# Side-chain swaps in a minibinder against a Bacillota DUF6572 domain-containing protein

Target sequence: MSVAEINQVDAMGISKDGKGLILMISDHLDWNNEAEHLFLLQEKINAYLGYIEANEFLDVYPNLKFEYYIIELHFKYPITTNCWRFIKAINTQLEEFCIKVTYKVEV

Starting binder sequence: SAKLRERLLMMLSDVAIDMAKEVIEEVLGPGPRASEFAEKLKEKVREKIKARDGYINFETFLEMLEEGIDELTGFTEEEKRDILELSKAELRK

A model of the two together, with the target as the first chain:
């Protein structure tokens, strides 16, 4: 379970335009424990923000510079209204840092 | 920055308190008293988040919730106790 593993980046990739770094969080948890789930997600997102701020991606992509960052959430289960509100609020705060949180739900 | 991560946590704590709003209304009735409780509780928890460095997990948040409720004025001890216990049960669902 990757969202529960706070100190790990689950996956990384370079955007199609070559200018952005995509950092992925795998979230396989259902929403039966919604509040606890949201706190785990918050902890993982904050850890990724720290990873970005410390330029730790240079260990993987030496000599690359990125113009923007995407934290991409990959959910096994459809998100709740509260999760959607949280993601929207995060994006408002991140706008000035060229960081965006997006999500996908498994089909 | 550390301030950004603190702000994100405060936003989540507000969401979590809103998830307990029906419990607050069950004890205090819907209306101004329940809204006052919720808003004052949000402010108390945000103060505790500011006072504490580092990451806050769900269990630490529940501790802050209990402390915040204890500090509220204008509500009986029975009301506070009922809201605390029912809110923790609701949030652990």
């Amino acid at each position: 379970m990757s969202v529960a593993e706070i100190n790990q980046v689950d996956a990384m990739g370079i955007s199609k335009d070559g200018k952005g770094l995509i950092l992925m969080i795998s979230d396989h948890l259902d929403w039966n424990n919604e509040a606890e789930h949201l706190f785990l997600l918050q902890e993982k997102i904050n850890a990724y923000l720290g990873y970005i701020e410390a330029n730790e991606f240079l260990d993987v992509y030496p000599n690359l510079k990125f113009e923007y960052y995407i934290i991409e959430l990959h959910f096994k289960y459809p998100i709740t209204t509260n999760c959607w509100r949280f993601i929207k609020a995060i994006n408002t705060q991140l706008e000035e840092f060229c960081i965006k949180v997006t999500y996908k739900v498994e089909v | 920055s550390a301030k950004l991560r603190e702000r994100l946590l405060m936003m989540l704590s507000d969401v979590a308190i809103d998830m307990a709003k029906e419990v607050i209304e069950e004890v205090l009735g819907p209306g101004p008293r329940a809204s006052e409780f919720a808003e004052k509780l949000k402010e108390k928890v945000r103060e505790k988040i500011k006072a504490r460095d580092g990451y806050i997990n769900f269990e630490t948040f529940l501790e802050m919730l209990e402390e915040g409720i204890d500090e509220l004025t204008g509500f009986t001890e029975e009301e506070k106790r009922d809201i605390l216990e029912l809110s923790k049960a609701e949030l652990r669902k």

All structures and effects on binding described here come from computation, not from experiment.

## Trial 1: Leu91→Phe

Which better describes the binder carrying Leu91→Phe: predicted to be stronger than the starting design, our reference, or weaker?

Result: Far weaker. In the binder's fourth helix, either side chain rests against target Ala35. The ring finds no new partner and may be too bulky, though the contacts do not explain so large a drop.

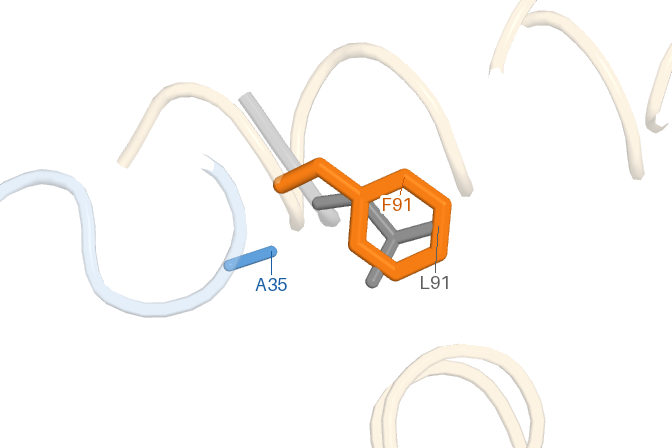
Leu91→Phe is shown with the old side chain in gray, the new one in orange and target Ala35 in blue. The close-ups each come from a single predicted structure, whose polar contacts are dashed; the text follows the consensus of the predictions, so the two can differ.

## Trial 2: Ile56→Met

Can Ile56→Met be regarded as beneficial for predicted engagement of the target?

Result: Yes, and this variant becomes the reference. From its binder loop, isoleucine only grazes target Phe39, Gln42 and Glu43. Methionine settles against Phe39, as does binder Ala16. A longer, flexible side chain probably reaches the aromatic ring more easily.

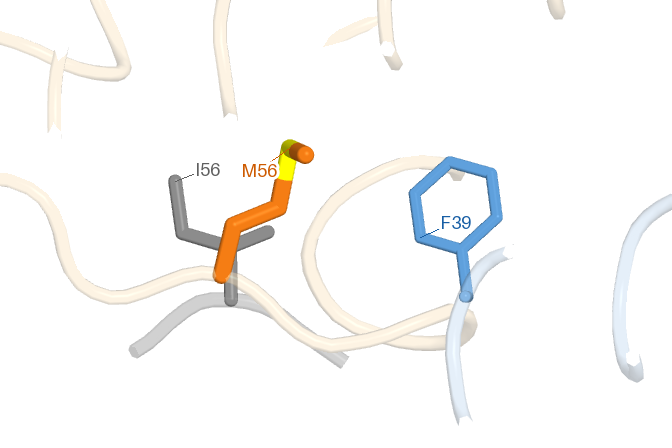
Ile56→Met is shown beside target Phe39.

## Trial 3: Leu8→Ala + Phe58→Leu

Does the Leu8→Ala + Phe58→Leu variant gain or lose predicted affinity?

Result: Neither, so the reference stands. In the binder's first helix, Ala8 keeps target Ile90 but gives up Gln93. In its third, Leu58 keeps target Glu36 and Phe39 but gives up Ala35. A new salt bridge from binder Arg7 to target Glu96 may help offset these losses.

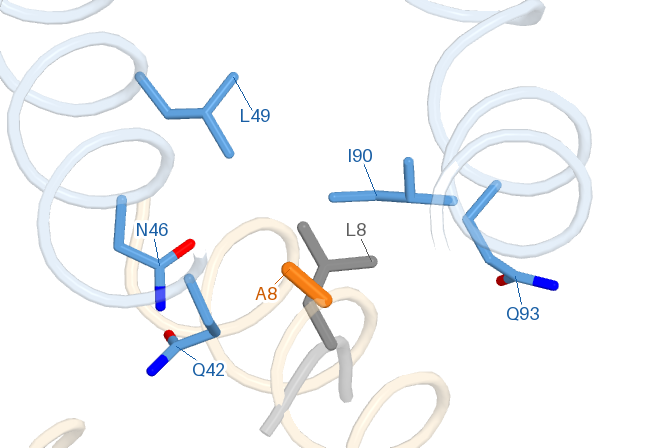
Leu8→Ala is shown among target Gln42, Asn46, Leu49, Ile90 and Gln93.

## Trial 4: Leu9→Ala + Ala16→Leu

Is the Leu9→Ala + Ala16→Leu variant modelled as a stronger binder than the reference, or a weaker one?

Result: A stronger one, and both swaps carry forward. Along the binder's first helix, position 9 trades packing against target Gln42 for a backbone hydrogen bond to it, while position 16 extends its reach from target Phe39 to include Ala35. The added hydrophobic cover plausibly helps, but neither swap can be credited alone.

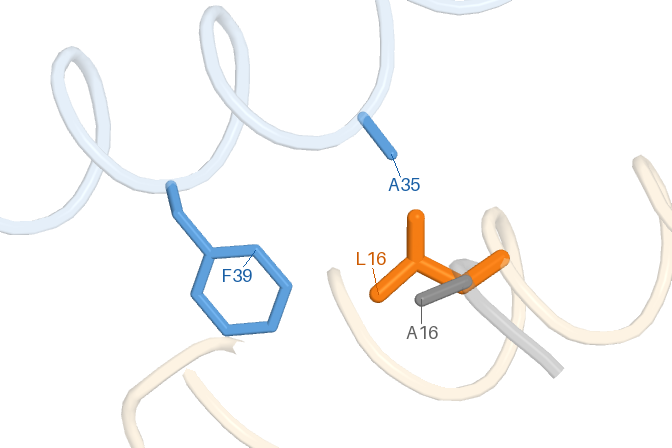
Ala16→Leu is shown with target Ala35 and Phe39.

## Trial 5: Met19→His

Is Met19→His expected to benefit engagement of the target?

Result: No, it is inconsequential and is not kept. Methionine, in the binder's first helix, lies against target Glu34, Ala35 and Asn82. Histidine touches only Asn82 but hydrogen-bonds to it, so a polar interaction seems to compensate for lost packing.

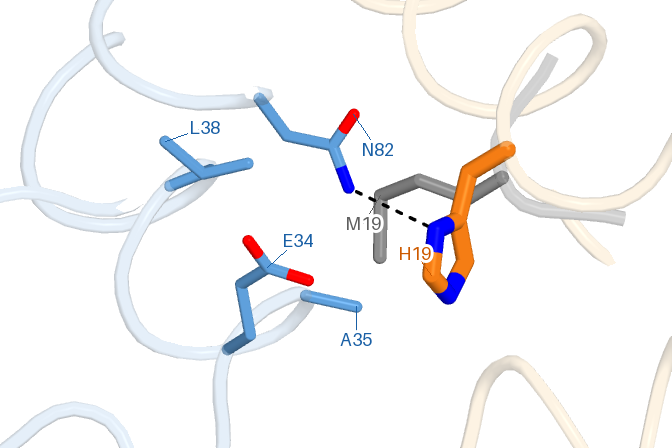
Met19→His is shown near target Glu34, Ala35, Leu38 and Asn82.

## Trial 6: Ser1→Asn + Leu12→Lys

Does computed affinity rise or fall with Ser1→Asn + Leu12→Lys?

Result: It falls steeply. At the binder's N-terminus, Asn1 keeps the backbone hydrogen bond to target Glu53 but loses serine's side-chain bond. In the first helix, Lys12 retains target Phe39, Gln42 and Phe86 but loses Leu38. Burying a charge among hydrophobic residues is a likely cost, although the swaps are not tested separately.

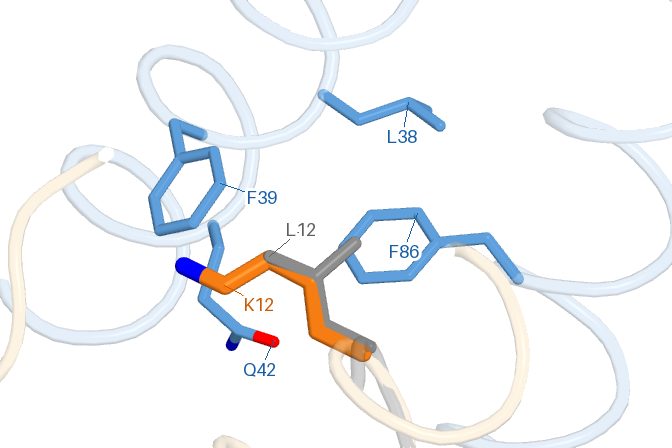
Leu12→Lys is shown among target Leu38, Phe39, Gln42 and Phe86.

## Trial 7: Met11→Tyr

Which should we expect from Met11→Tyr, a stronger binder or a weaker one?

Result: A much weaker one is predicted. Methionine, in the binder's first helix, lies across target Ala89, Ile90 and Gln93. Tyrosine adds a hydrogen bond to Gln93 but loses Ile90, and the salt bridge from binder Arg7 to target Glu96 disappears. A rigid ring apparently fits this surface poorly.

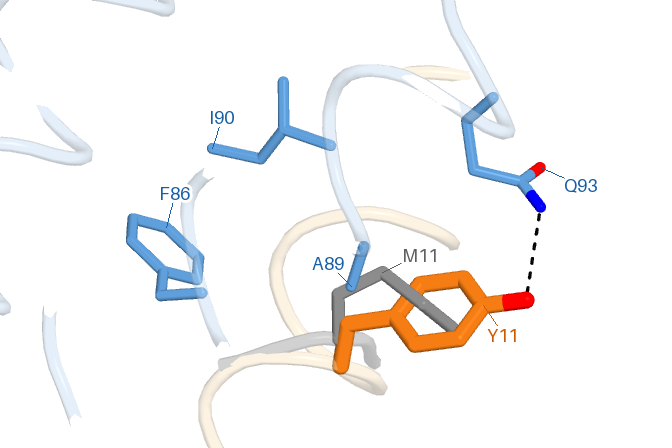
Met11→Tyr is shown with target Phe86, Ala89, Ile90 and Gln93.

## Trial 8: Leu8→Tyr

Can Leu8→Tyr be called beneficial for modelled binding?

Result: No, it is highly detrimental. Tyrosine keeps leucine's contacts with target Leu49 and Ile90 and adds Gln93 and Leu94. However, binder Leu4 loses target Leu94, and binder Val15 loses target Arg85. The ring may win its own contacts by displacing the rest of the helix.

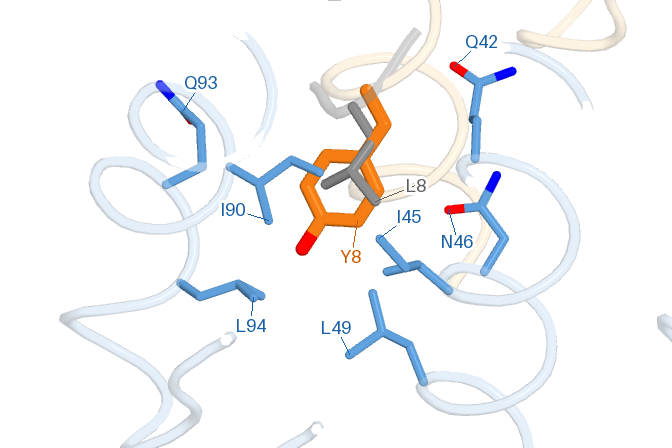
Leu8→Tyr is shown amid target residues including Leu49, Ile90, Gln93 and Leu94.

## Trial 9: Arg5→His + Met11→Trp

Is the Arg5→His + Met11→Trp variant predicted to gain or lose affinity?

Result: It loses a great deal. Position 5, in the binder's first helix, only brushes target Asn46 either way. Trp11 gives up target Ile90, and binder Val15 parts from target Arg85 and Phe86. The resemblance to Met11→Tyr suggests trouble with bulk, though His5 may contribute.

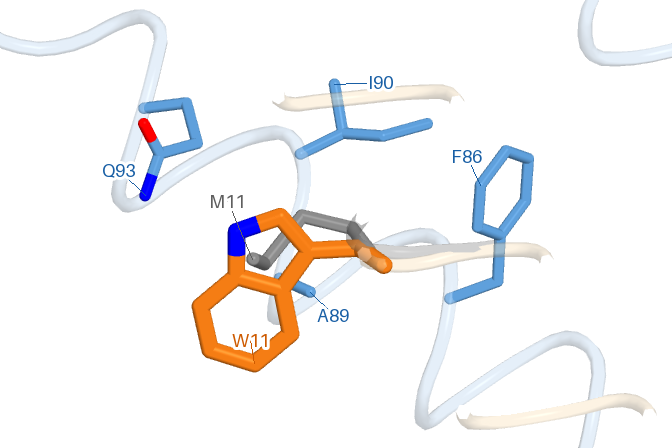
Met11→Trp is shown with target Phe86, Ala89, Ile90 and Gln93.

## Trial 10: Met56→Leu

Does Met56→Leu make a stronger or a weaker binder in the prediction?

Result: Neither, and methionine stays. Leucine also leans on target Phe39, while a backbone hydrogen bond to target Gln42 passes from binder Ala9 to Leu56. Unlike isoleucine, neither side chain branches next to the backbone, which may ease the approach to the ring.

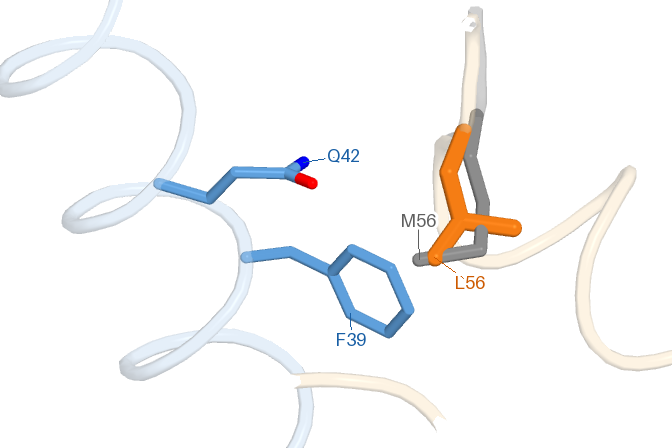
Met56→Leu is shown beside target Phe39 and Gln42.

## Trial 11: Leu16→Tyr

Does Leu16→Tyr benefit computed engagement of the target?

Result: No, it makes little difference, and leucine stays. Tyrosine still touches target Ala35 and hydrogen-bonds to its backbone, but binder positions 16, 56 and 58 all lose target Phe39. The new bond and fresh packing, including binder Asn57 against Phe39, appear to balance that loss.

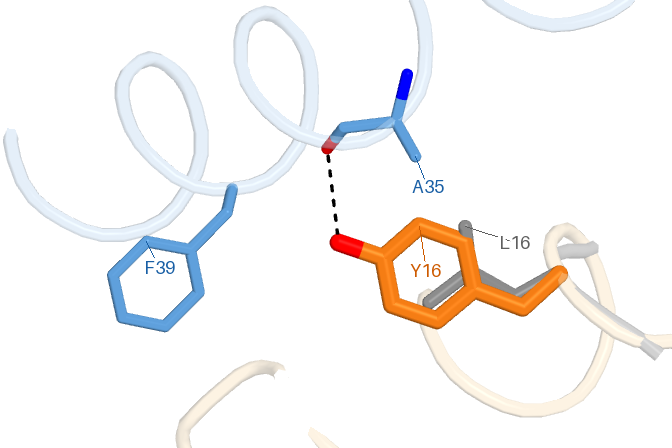
Leu16→Tyr is shown with target Ala35 and Phe39.

## Trial 12: Ala9→Tyr + Val15→Tyr

Is predicted affinity gained or lost with Ala9→Tyr + Val15→Tyr?

Result: Lost, by a wide margin. Binder Tyr9 lies against target Phe39 and Gln42, without the earlier backbone hydrogen bond. Further along the helix, Tyr15 keeps target Asn82 and Arg85 and hydrogen-bonds to Asn82, but loses valine's contact with Phe86. Crowding is plausible, and either ring could be responsible.

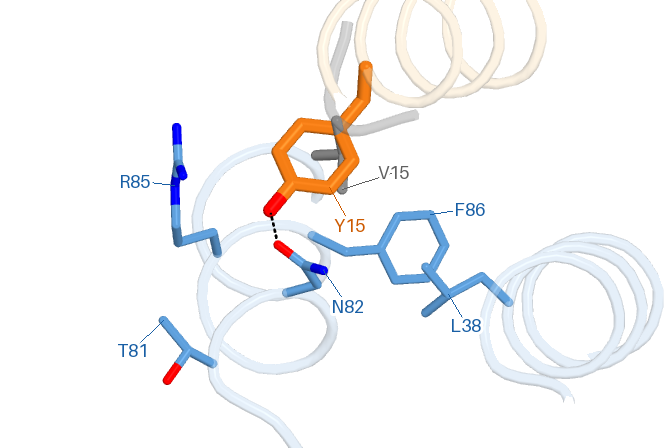
Val15→Tyr is shown among target Leu38, Thr81, Asn82, Arg85 and Phe86.

## Trial 13: Leu8→Val

Which better describes the Leu8→Val variant as modelled: stronger than the reference, or weaker?

Result: Stronger, and it becomes the reference. Valine exchanges target Leu49 and Ile90 for Phe86. Binder Lys3 and Arg7 now meet target Phe97, while binder Leu4 trades target Leu94 for Glu53. The shorter side chain may let this end of the helix seat better.

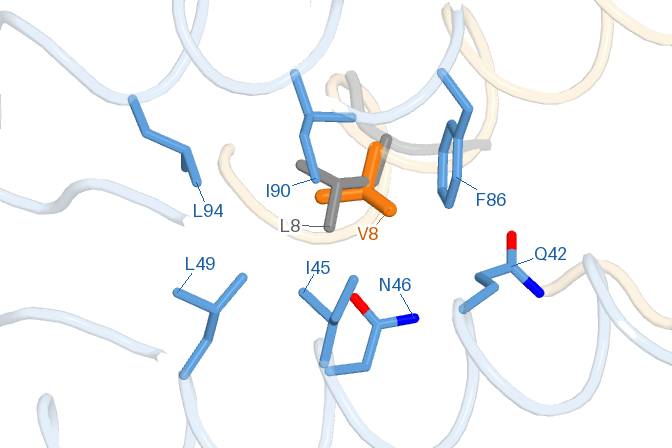
Leu8→Val is shown amid target residues including Leu49, Phe86, Ile90 and Leu94.

## Trial 14: Arg7→Ala

Can Arg7→Ala be regarded as beneficial for predicted binding?

Result: No, it is inconsequential, and arginine stays. From the binder's first helix, arginine touches target Gln93 and Phe97, hydrogen-bonds to the Gln93 backbone and forms a salt bridge with Glu96. Alanine merely touches Gln93. Those polar interactions may barely repay the cost of shedding water and immobilizing a long side chain.

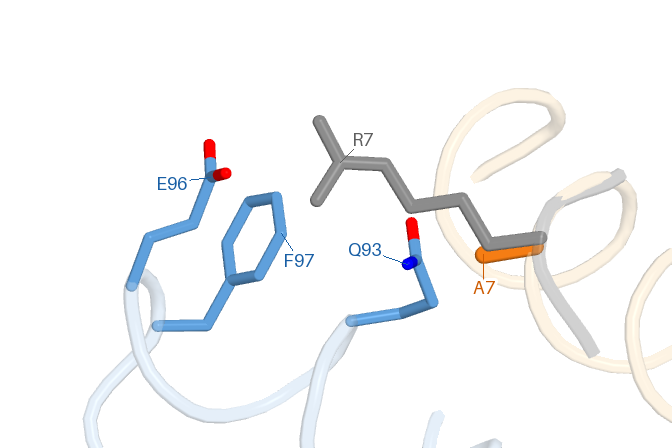
Arg7→Ala is shown with target Gln93, Glu96 and Phe97.

## Trial 15: Arg5→Phe + Met11→Leu

Does the Arg5→Phe + Met11→Leu variant gain or lose computed affinity?

Result: It loses affinity. Binder Phe5 presses on target Asn46, which arginine only skims, and Leu11 adds target Phe86 to methionine's partners. Meanwhile, binder Lys3 and Arg7 lose their packing against target Phe97 and Gln93, respectively. These mixed changes do not clearly explain the decline or single out either swap.

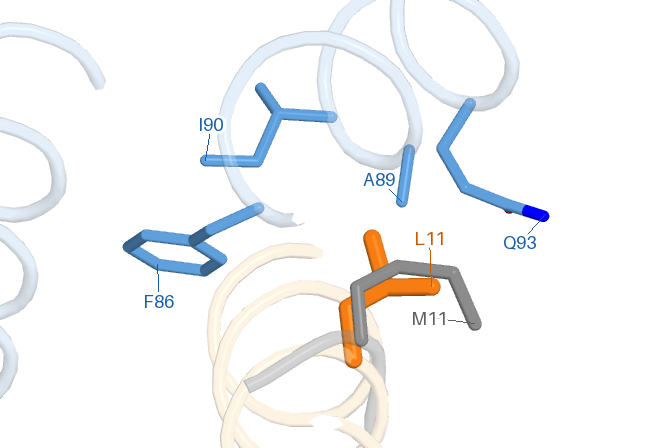
Met11→Leu is shown with target Phe86, Ala89, Ile90 and Gln93.

## Trial 16: Leu12→Tyr

Is the Leu12→Tyr variant predicted to bind more strongly than the reference, or more weakly?

Result: Far more weakly. Tyrosine hydrogen-bonds to the backbone of target Ala35 but loses leucine's contact with Phe86. Binder Val8 also loses Phe86, and binder Leu16 loses target Phe39. As with lysine, a longer, polar-tipped side chain seems ill suited to this largely hydrophobic site.

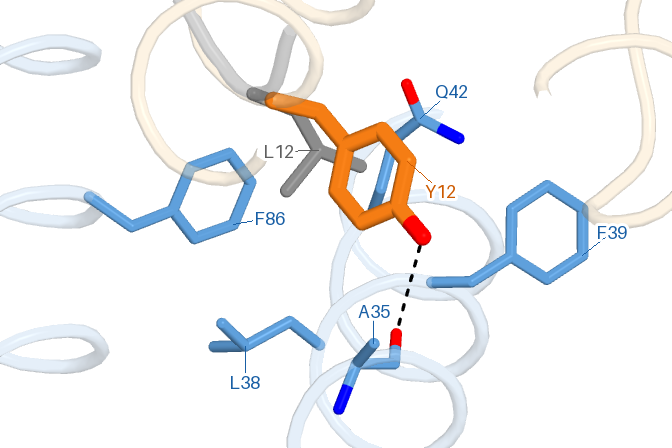
Leu12→Tyr is shown among target Ala35, Leu38, Phe39, Gln42 and Phe86.

## Trial 17: Met19→His

With Val8 now in the binder, is Met19→His beneficial for modelled engagement?

Result: No, it is again inconsequential and is not kept. Histidine once more gives up target Glu34 and Ala35 for a hydrogen bond to Asn82, suggesting that this trade is insensitive to the swap at binder position 8.

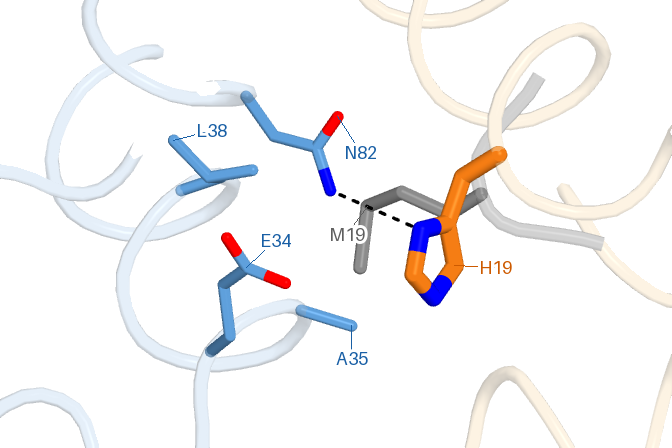
Met19→His is shown near target Glu34, Ala35, Leu38 and Asn82.

## Trial 18: Val15→Thr

Does Val15→Thr raise or lower expected affinity?

Result: Neither, so valine stays. Threonine keeps target Asn82 and Phe86 but loses Arg85, while binder Met11 picks up Phe86. Threonine closely matches valine in shape, which may matter more here than strict hydrophobicity.

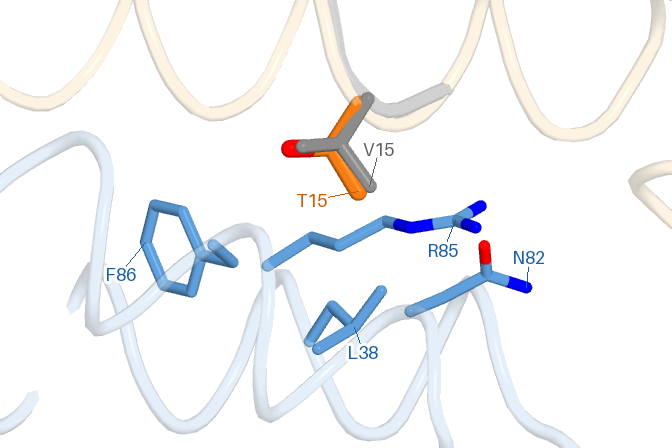
Val15→Thr is shown with target Leu38, Asn82, Arg85 and Phe86.

## Trial 19: Arg7→His + Met11→Val

Is the Arg7→His + Met11→Val variant computed to be a stronger binder or a weaker one?

Result: Neither, and the reference stands. Binder His7 touches and hydrogen-bonds to target Gln93 but loses Glu96 and Phe97. Binder Val11 keeps target Ala89 and Ile90 and trades Gln93 for Phe86. A compact hydrophobic residue seems acceptable here, at least alongside His7.

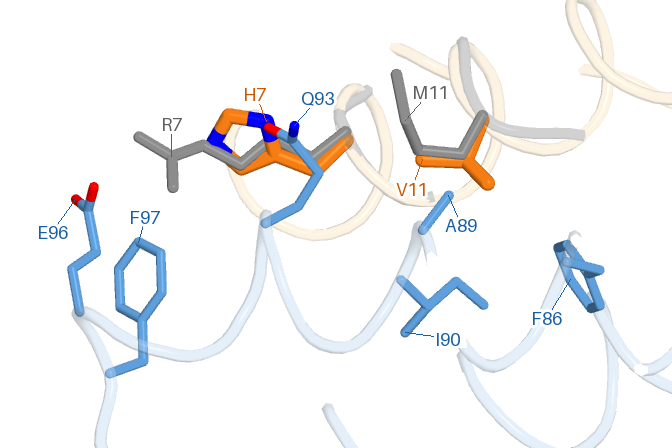
Arg7→His + Met11→Val is shown with target Phe86, Ala89, Ile90, Gln93, Glu96 and Phe97.

## What this target wants from a binder

The best design comes from trial 13 and carries Leu8→Val + Leu9→Ala + Ala16→Leu + Ile56→Met. It is predicted to bind far better than the start, with a confidently modelled interface.

Its sequence: SAKLRERVAMMLSDVLIDMAKEVIEEVLGPGPRASEFAEKLKEKVREKIKARDGYMNFETFLEMLEEGIDELTGFTEEEKRDILELSKAELRK

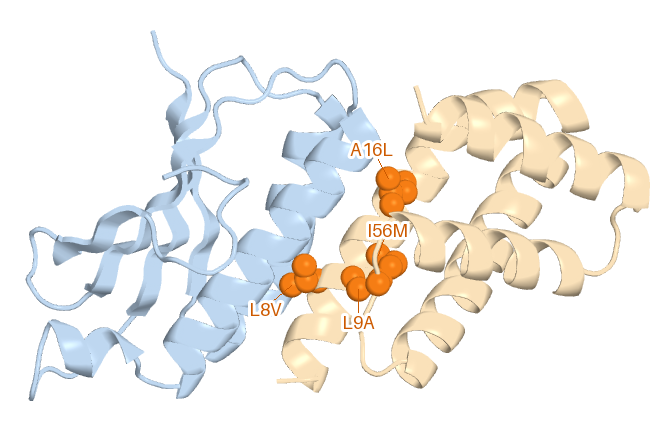
The whole complex is shown with the target in pale blue, the binder in pale orange and side chains that differ from the start as orange spheres.

The predictions favor a binder helix that lays modestly sized hydrophobic side chains against the target's helices, around Phe39, Phe86 and Ile90. On the binder, that means valine at 8, methionine at 11, leucine at 12, valine or threonine at 15, and leucine at 16 together with alanine at 9. Methionine or leucine at binder position 56 joins Phe58 and Phe61 around target Phe39.

Binder positions 7 and 19 appear more forgiving, and 16 tolerates tyrosine. The predictions disfavor the aromatic swaps tried at binder positions 8, 11, 12 and 91, paired tyrosines at 9 and 15, and probably a charge at 12. Overall, they favor side chains that fit the available space over larger ones that add a hydrogen bond or contact at their neighbors' expense.